# Side-chain replacements in a minibinder against holo-[acyl-carrier-protein] synthase

The target was holo-[acyl-carrier-protein] synthase.

Target sequence: MLIGVGTDIVQIPRIEKILNIYQELFAKKILALKELKQFTLLNKTNHATFLAKRFSAKEAVSKAFGVGIGRGINFKDITILNDNLGKPTVEISSHYTNKLAPFNIHLSLSDDYPICIAFAIIESNC

Starting binder sequence: SDEEEAGLSPEERLARNLALVFAAADKMPEFLMTTALFRGGEGIEEDPPELAKYTPEHQAAYREFQRVLKKMQ

Computed backbone of the complex, before any changes:
Amino acid sequence: MLIGVGTDIVQIPRIEKILNIYQELFAKKILALKELKQFTLLNKTNHATFLAKRFSAKEAVSKAFGVGIGRGINFKDITILNDNLGKPTVEISSHYTNKLAPFNIHLSLSDDYPICIAFAIIESNC
Amino acid sequence: SDEEEAGLSPEERLARNLALVFAAADKMPEFLMTTALFRGGEGIEEDPPELAKYTPEHQAAYREFQRVLKKMQ
């Protein structure tokens, strides 16, 4: 059963400006531990796109739950990785989502400079 | 304070100001912190309309964030 959908669009240059001002502080506020480890291994020229993808994805996921970031789901509660085929996968653990019946999250990401777009679908296992 | 910045190298001043921005960000709810980051990055000086709905402590943190950010730029 479909529970919700969420989408978000991010202009990568906006993330570039934020990253230039705040340096790694922005990344540390947005990224969960596993994502931050991936981020620090990237060439700096790829930092803004990586962050834009995670930022938009986490916004889309939180919208799909019917909330917004900071309203029971925080950026670092969500971890976005890739499976063996390169498909994005989502792990989430927050006070809000831990109370819900079992669910599945489907995430699609796309970027074509200067745009990054995320689309999330949440479905019930019941 | 400005007095505490006297005698700091440019590198030390940047590090101090980033620490102050980070400390202010830690005092804000996540939604307000996100608002501050993006408005600050775009140079928007007007308070967001919803700021008045936050606690005085959150409002003070938001303003300190913007004040230090402006000094860094």

Every structure described here, and every gain, loss or lack of change in binding, was computed rather than measured.

## 1. Leu37Phe

The binder's Leu37, in helix 2, rested against the target's Tyr22 and Phe26 and made a backbone hydrogen bond to Tyr22. Grafting Leu37Phe onto the starting design greatly improved its predicted grip on the target.

Phe37 lost the hydrogen bond but kept both aromatic neighbours and also reached the target's Ile18 and Lys29. Elsewhere, the binder's Leu18 met the target's Leu25, and Met33 and Thr34 settled against the target's Phe75. The larger ring probably filled this hydrophobic patch more completely. This variant became the template, the best design so far and the basis for further replacements.

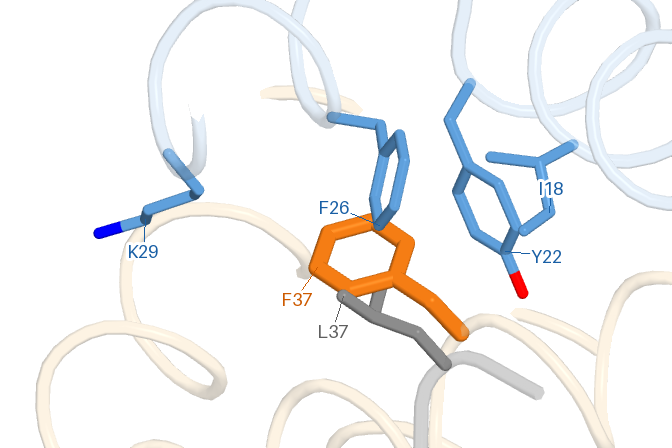
Leu37Phe, with the old side chain in gray, the new one in orange, and the target's Ile18, Tyr22, Phe26 and Lys29 in blue. Dashes in these pictures mark polar contacts in a single prediction; a bond that most other predictions lack is treated as absent in the text.

## 2. Gly40Leu

Gly40, in the binder's helix 2, only grazed the target's Ile21 and Tyr22. Against the template, Gly40Leu was predicted to make a poorer binder.

Leucine made no better contact with either residue. The binder's Phe37 and Gln73 gained contacts, but its Leu18 and Val21 came away from the target's Tyr22, and Leu18 also left Gln23. The added bulk may have shifted the binder at the expense of helix 1. Gly40 was kept.

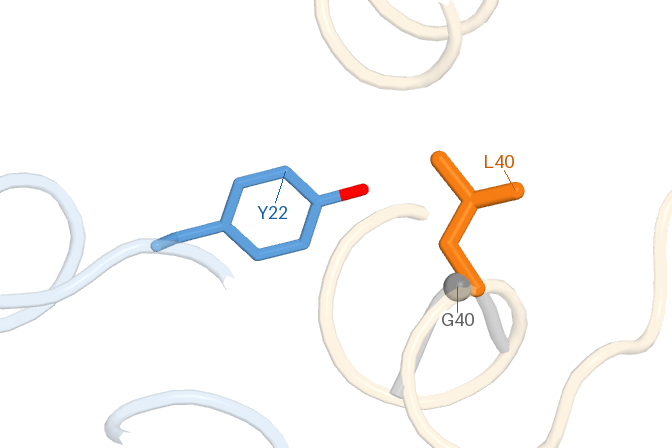
Gly40Leu beside the target's Tyr22.

## 3. Phe22Asp

The binder's Phe22, in helix 1, lay against the target's Leu25 and Lys29. In the Phe22Asp variant, the modelled interaction with the target was strengthened.

Asp22 still touched Leu25 and formed a salt bridge with Lys29, while the binder's Val21 and Phe37 also gained contact with Leu25. Its Met33 lost the target's Phe75. A carboxylate probably suited the charged end of the lysine better than a nonpolar ring did. Asp22 joined Phe37 in the template.

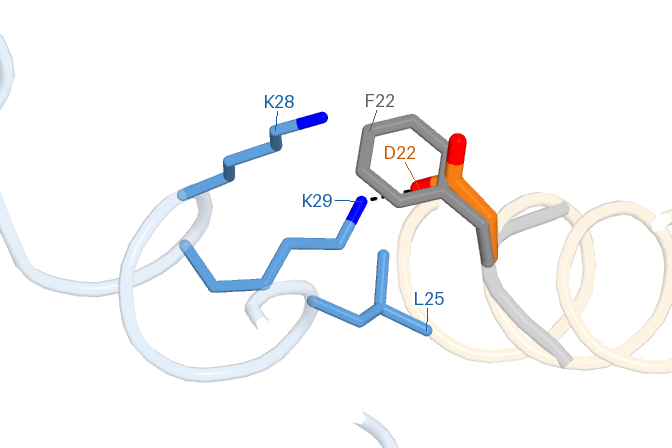
Phe22Asp with the target's Leu25, Lys28 and Lys29.

## 4. Asp22Ser

This replacement put a small, neutral side chain in place of the binder's Asp22, which touched the target's Leu25 and paired with Lys29. Grafting Asp22Ser onto the template left its predicted grip about the same.

Ser22 stayed against Leu25 and hydrogen-bonded to Lys29, with the backbone also taking part, and the binder's Met33 regained the target's Phe75. Hydrogen bonding apparently could stand in for the salt bridge, suggesting that polarity mattered more here than a full charge. The template retained Asp22.

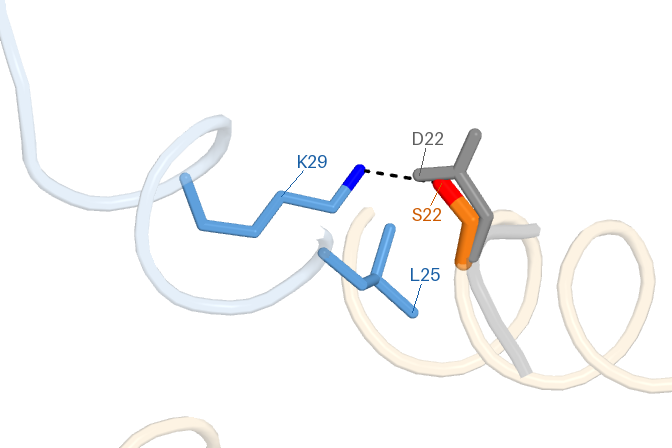
Asp22Ser with the target's Leu25 and Lys29.

## 5. Val21Leu

Val21, in the binder's helix 1, sat against the target's Tyr22 and Leu25. Compared with the template, Val21Leu was predicted to bind about equally well.

Leu21 held on to Tyr22 but lost Leu25, while the binder's Met33 picked up the target's Phe75. A slightly longer aliphatic side chain seemed to be tolerated without adding anything overall. Val21 stayed.

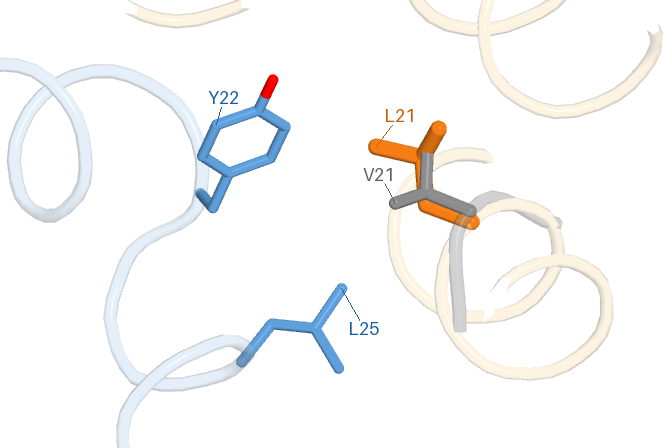
Val21Leu with the target's Tyr22 and Leu25.

## 6. Asp22Ile

The binder's Asp22, next to the target's Leu25 and salt-bridged to Lys29, was exchanged for a branched hydrophobic residue. In the Asp22Ile variant, the computed interaction was weakened.

Ile22 touched both target residues but could not form the salt bridge, and a new one between the binder's Glu42 and the target's Lys17 evidently did not compensate. At this position, phenylalanine and isoleucine both fared worse than aspartate, whereas serine matched it. The likeliest reading was that Lys29 favored a polar partner. Asp22 was kept.

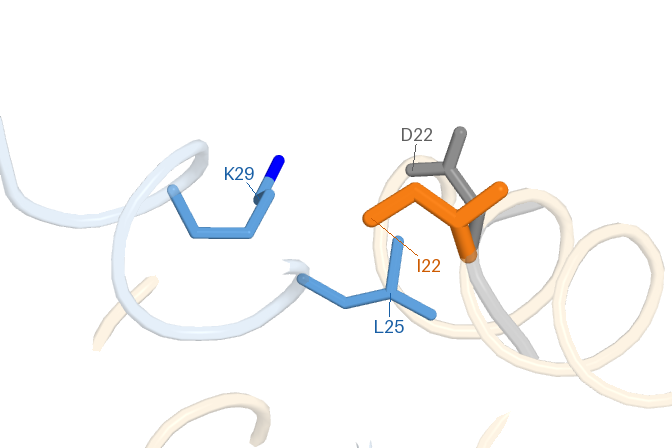
Asp22Ile with the target's Leu25 and Lys29.

## 7. Ala25Asp

The binder's Ala25, in helix 1, made only glancing contact with the target's Lys29. Introducing Ala25Asp into the template greatly loosened its predicted grip.

Asp25 pressed against Lys29 and formed a salt bridge with it, and the binder's Gln73 reached the target's Ile21 and Tyr22. However, the binder's Leu18 and Val21 lost Tyr22, and Leu18 lost Gln23, as with Gly40Leu. The new charge pair probably came with a shift that cost more in packing than it returned. The binder's Asp22 and Asp26 also already served that lysine, so another carboxylate may have crowded like charges together. Ala25 remained.

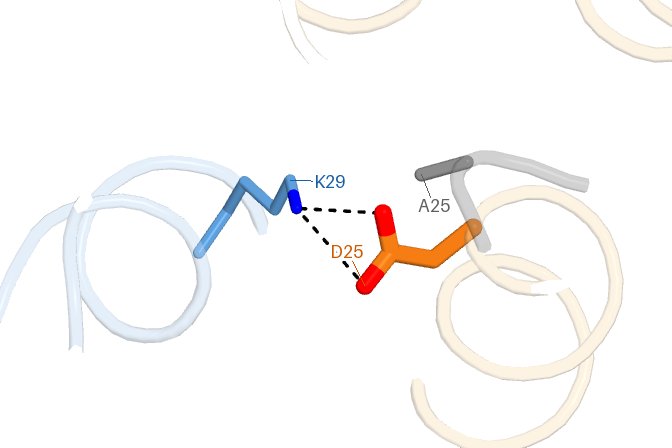
Ala25Asp near the target's Lys29, with the old binder laid onto the new pose.

## 8. Thr34Lys

Thr34, in the binder's helix 2, leaned on the target's Phe75. Against the template, Thr34Lys was predicted to leave binding essentially unchanged.

Lys34 kept that contact, touched the target's Phe55 and formed a salt bridge with its Glu59. The cost of stripping water from the charges and ordering a flexible side chain may have cancelled the benefit. The replacement was not carried forward.

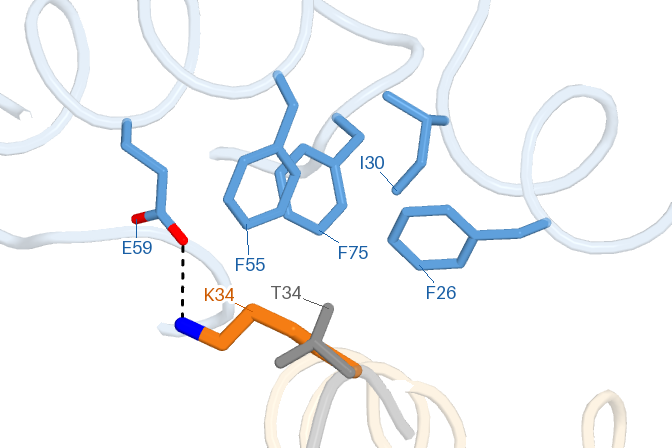
Thr34Lys among the target's Phe26, Ile30, Phe55, Glu59 and Phe75.

## 9. Gln73Leu

Gln73, in the loop at the binder's C-terminus, just brushed the target's Ile21. In the Gln73Leu variant, the modelled interaction was preserved at about the same strength.

Leu73 made fuller contact with Ile21, a reasonable hydrophobic match. Chain ends are often mobile and exposed, which might explain why this counted for little. The template kept Gln73.

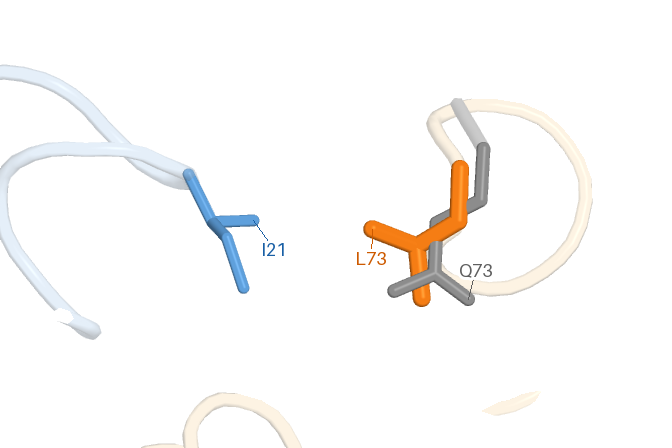
Gln73Leu beside the target's Ile21.

## 10. Val21Met

The binder's Val21, in contact with the target's Tyr22 and Leu25, was replaced by a longer, unbranched residue. Grafting Val21Met onto the template made little difference to its expected grip.

Like leucine, Met21 kept Tyr22 and lost Leu25. Elsewhere, the binder's Met33 touched the target's Phe75, Phe37 made a backbone hydrogen bond to the target's Tyr22, and Glu42 paired with the target's Lys17, all without clear net benefit. Methionine was probably flexible enough to fit without displacing helix 1. Val21 again stayed.

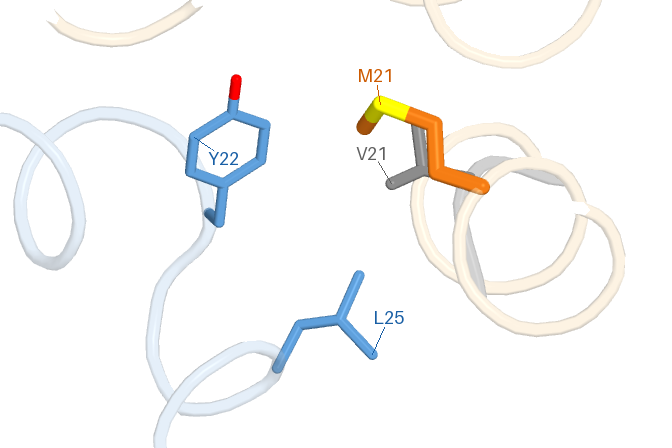
Val21Met with the target's Tyr22 and Leu25.

## 11. Val21Phe

This trial placed an aromatic ring where the binder's Val21 met the target's Tyr22 and Leu25. Against the template, Val21Phe was predicted to make a far poorer binder.

Phe21 left Tyr22 and lay against Leu25 and Lys29. The binder's Leu18 lost the target's Tyr22 and Gln23, and its Asp22 lost Leu25, although its Met33, Glu42 and Met72 gained contacts. Valine, leucine and methionine had all stayed on Tyr22, so the rigid ring was probably too bulky to sit there and pushed helix 1 out of place. The template was left as it was.

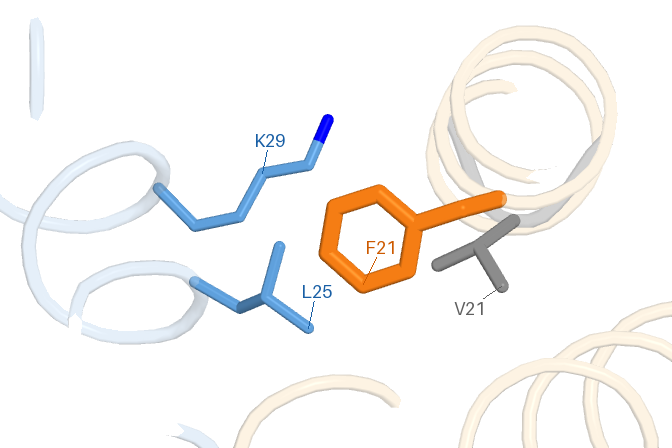
Val21Phe with the target's Leu25 and Lys29, the old binder superimposed on the new pose.

## 12. Gly41Tyr

Gly41, in the binder's helix 2, lay just within reach of the target's Lys17, Ile21 and Tyr22. In the Gly41Tyr variant, the predicted interaction was greatly weakened.

Tyr41 hydrogen-bonded to the target's Arg14 and lay along Arg14, Lys17 and Ile21, but the binder's Phe37 lost the target's Ile18. The tyrosine may have kept helix 2 from seating closely, though the contacts alone did not explain so large a drop. Gly41 was retained.

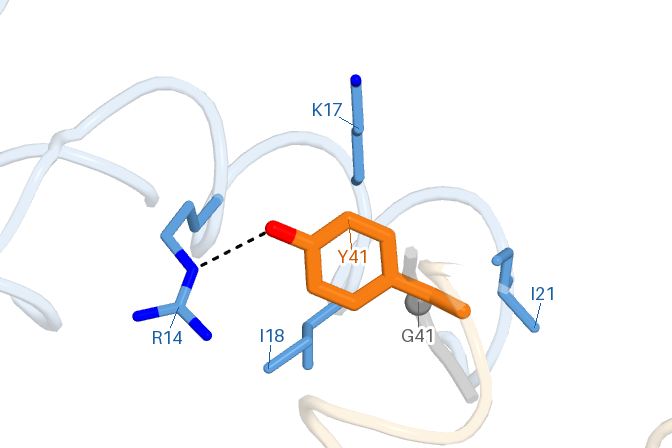
Gly41Tyr with the target's Arg14, Lys17, Ile18 and Ile21.

## 13. Phe65Leu

The binder's Phe65, in helix 4, rested on the target's Tyr22. Putting Phe65Leu into the template left its computed grip about the same.

Leu65 scarcely reached Tyr22, and the binder's Phe37 lost contact with the target's Lys29. Neither contact therefore seemed essential, perhaps because other binder residues still surrounded the tyrosine. Phe65 stayed.

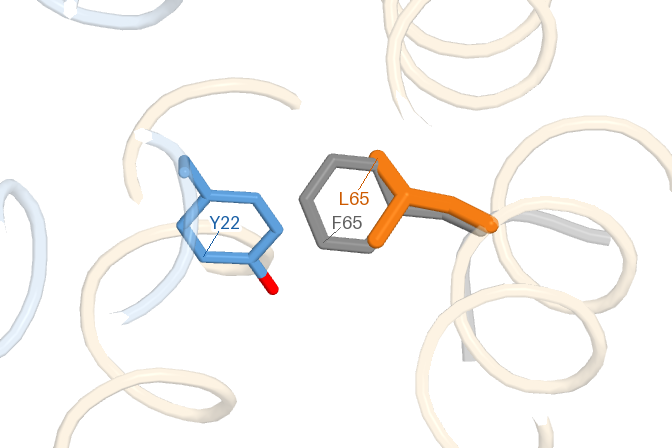
Phe65Leu beside the target's Tyr22.

## 14. Leu69Ser

One turn further along helix 4, the binder's Leu69 also lay against the target's Tyr22. Relative to the template, Leu69Ser was predicted to make a better binder.

Ser69 stayed in contact with Tyr22 and added a hydrogen bond to it. The binder's Met33 and Gln73 also came against the target's Phe75 and Ile21, respectively. Tyrosine has a polar hydroxyl as well as a ring, and serine probably offered it a partner that leucine could not, while its small size may have allowed a closer approach. Ser69 entered the template.

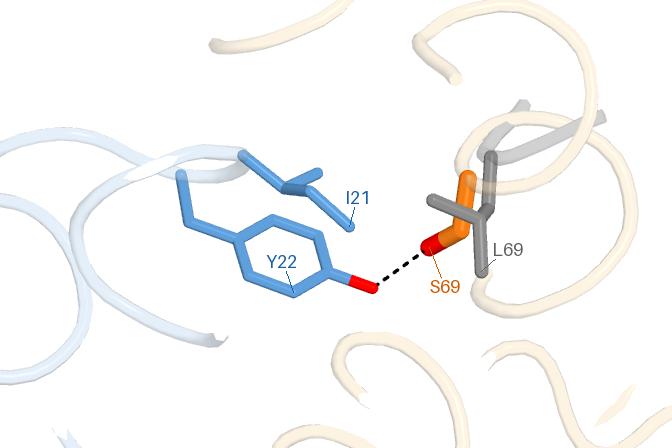
Leu69Ser with the target's Ile21 and Tyr22.

## 15. Phe31Tyr

Phe31, in the binder's helix 2, only skimmed Ile69 in a loop of the target. In the Phe31Tyr variant, the predicted interaction was largely preserved.

Tyr31 made no consistent contact with the target, and the binder's Met33 lost the target's Phe75. The added hydroxyl probably faced solvent at the edge of the interface. Phe31 was kept.

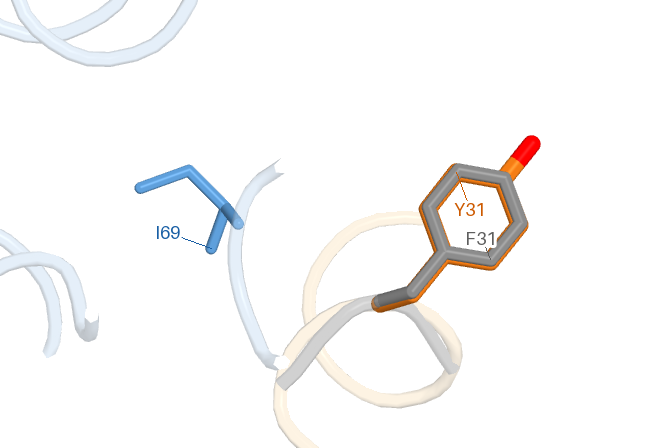
Phe31Tyr and the target's Ile69.

## 16. Phe31Trp

A larger ring system was tried in place of the binder's Phe31, with its marginal contact to the target's Ile69. Grafting Phe31Trp onto the template left its modelled grip much as before.

Trp31 also found no lasting partner on the target. All three aromatic residues behaved alike, suggesting that this position contributed little to the interface. The replacement was not adopted.

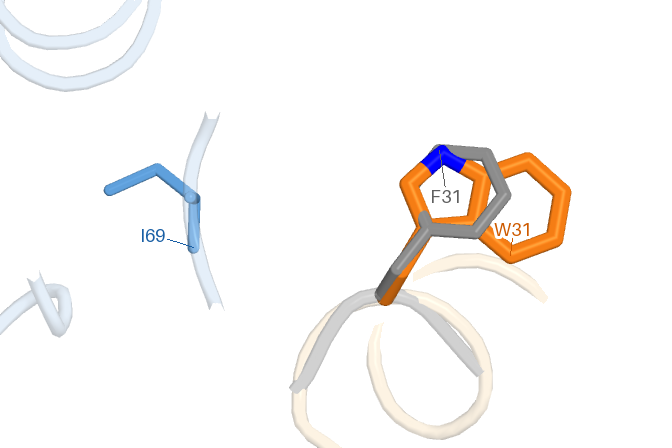
Phe31Trp and the target's Ile69.

## The final design and what the target favors

The best design carried Phe22Asp, Leu37Phe and Leu69Ser. It was predicted to bind far better than the starting design, and its interface was modelled with confidence.

Final binder sequence: SDEEEAGLSPEERLARNLALVDAAADKMPEFLMTTAFFRGGEGIEEDPPELAKYTPEHQAAYREFQRVSKKMQ

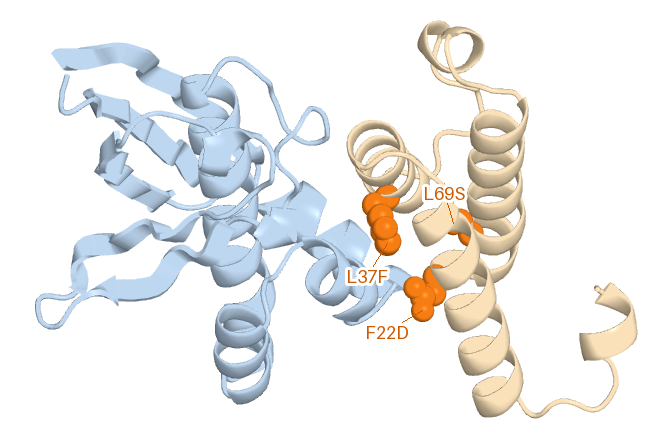
The whole final complex, with the target in pale blue, the binder in pale orange and the side chains that differ from the start as orange spheres.

The predictions favored a hydrophobic centre on the binder's helix 2. Phenylalanine at position 37 covered the target's Ile18, Tyr22, Leu25 and Phe26. Beside it, Phe38 lay on the target's Ile15, Ile18 and Phe55, while Glu30 hydrogen-bonded to the backbone of the target's Phe75 and Glu42 paired with its Arg14, although those three binder positions were never varied.

Around that centre, the predictions favored a polar residue such as aspartate or serine at binder position 22, facing the target's Lys29. They also favored approaching the target's Tyr22 with both a small hydrogen-bonding residue at position 69 and a nonaromatic hydrophobic one at 21. The replacements tried at binder positions 31, 34, 65 and 73 made little difference.

The predictions disfavored a hydrophobic residue at binder position 22, phenylalanine at 21, aspartate at 25 and bulky side chains in place of Gly40 or Gly41. Every variant that drew the binder's Leu18 and residue 21 off the target's Tyr22 was predicted to bind less well, whatever salt bridges or hydrogen bonds it gained.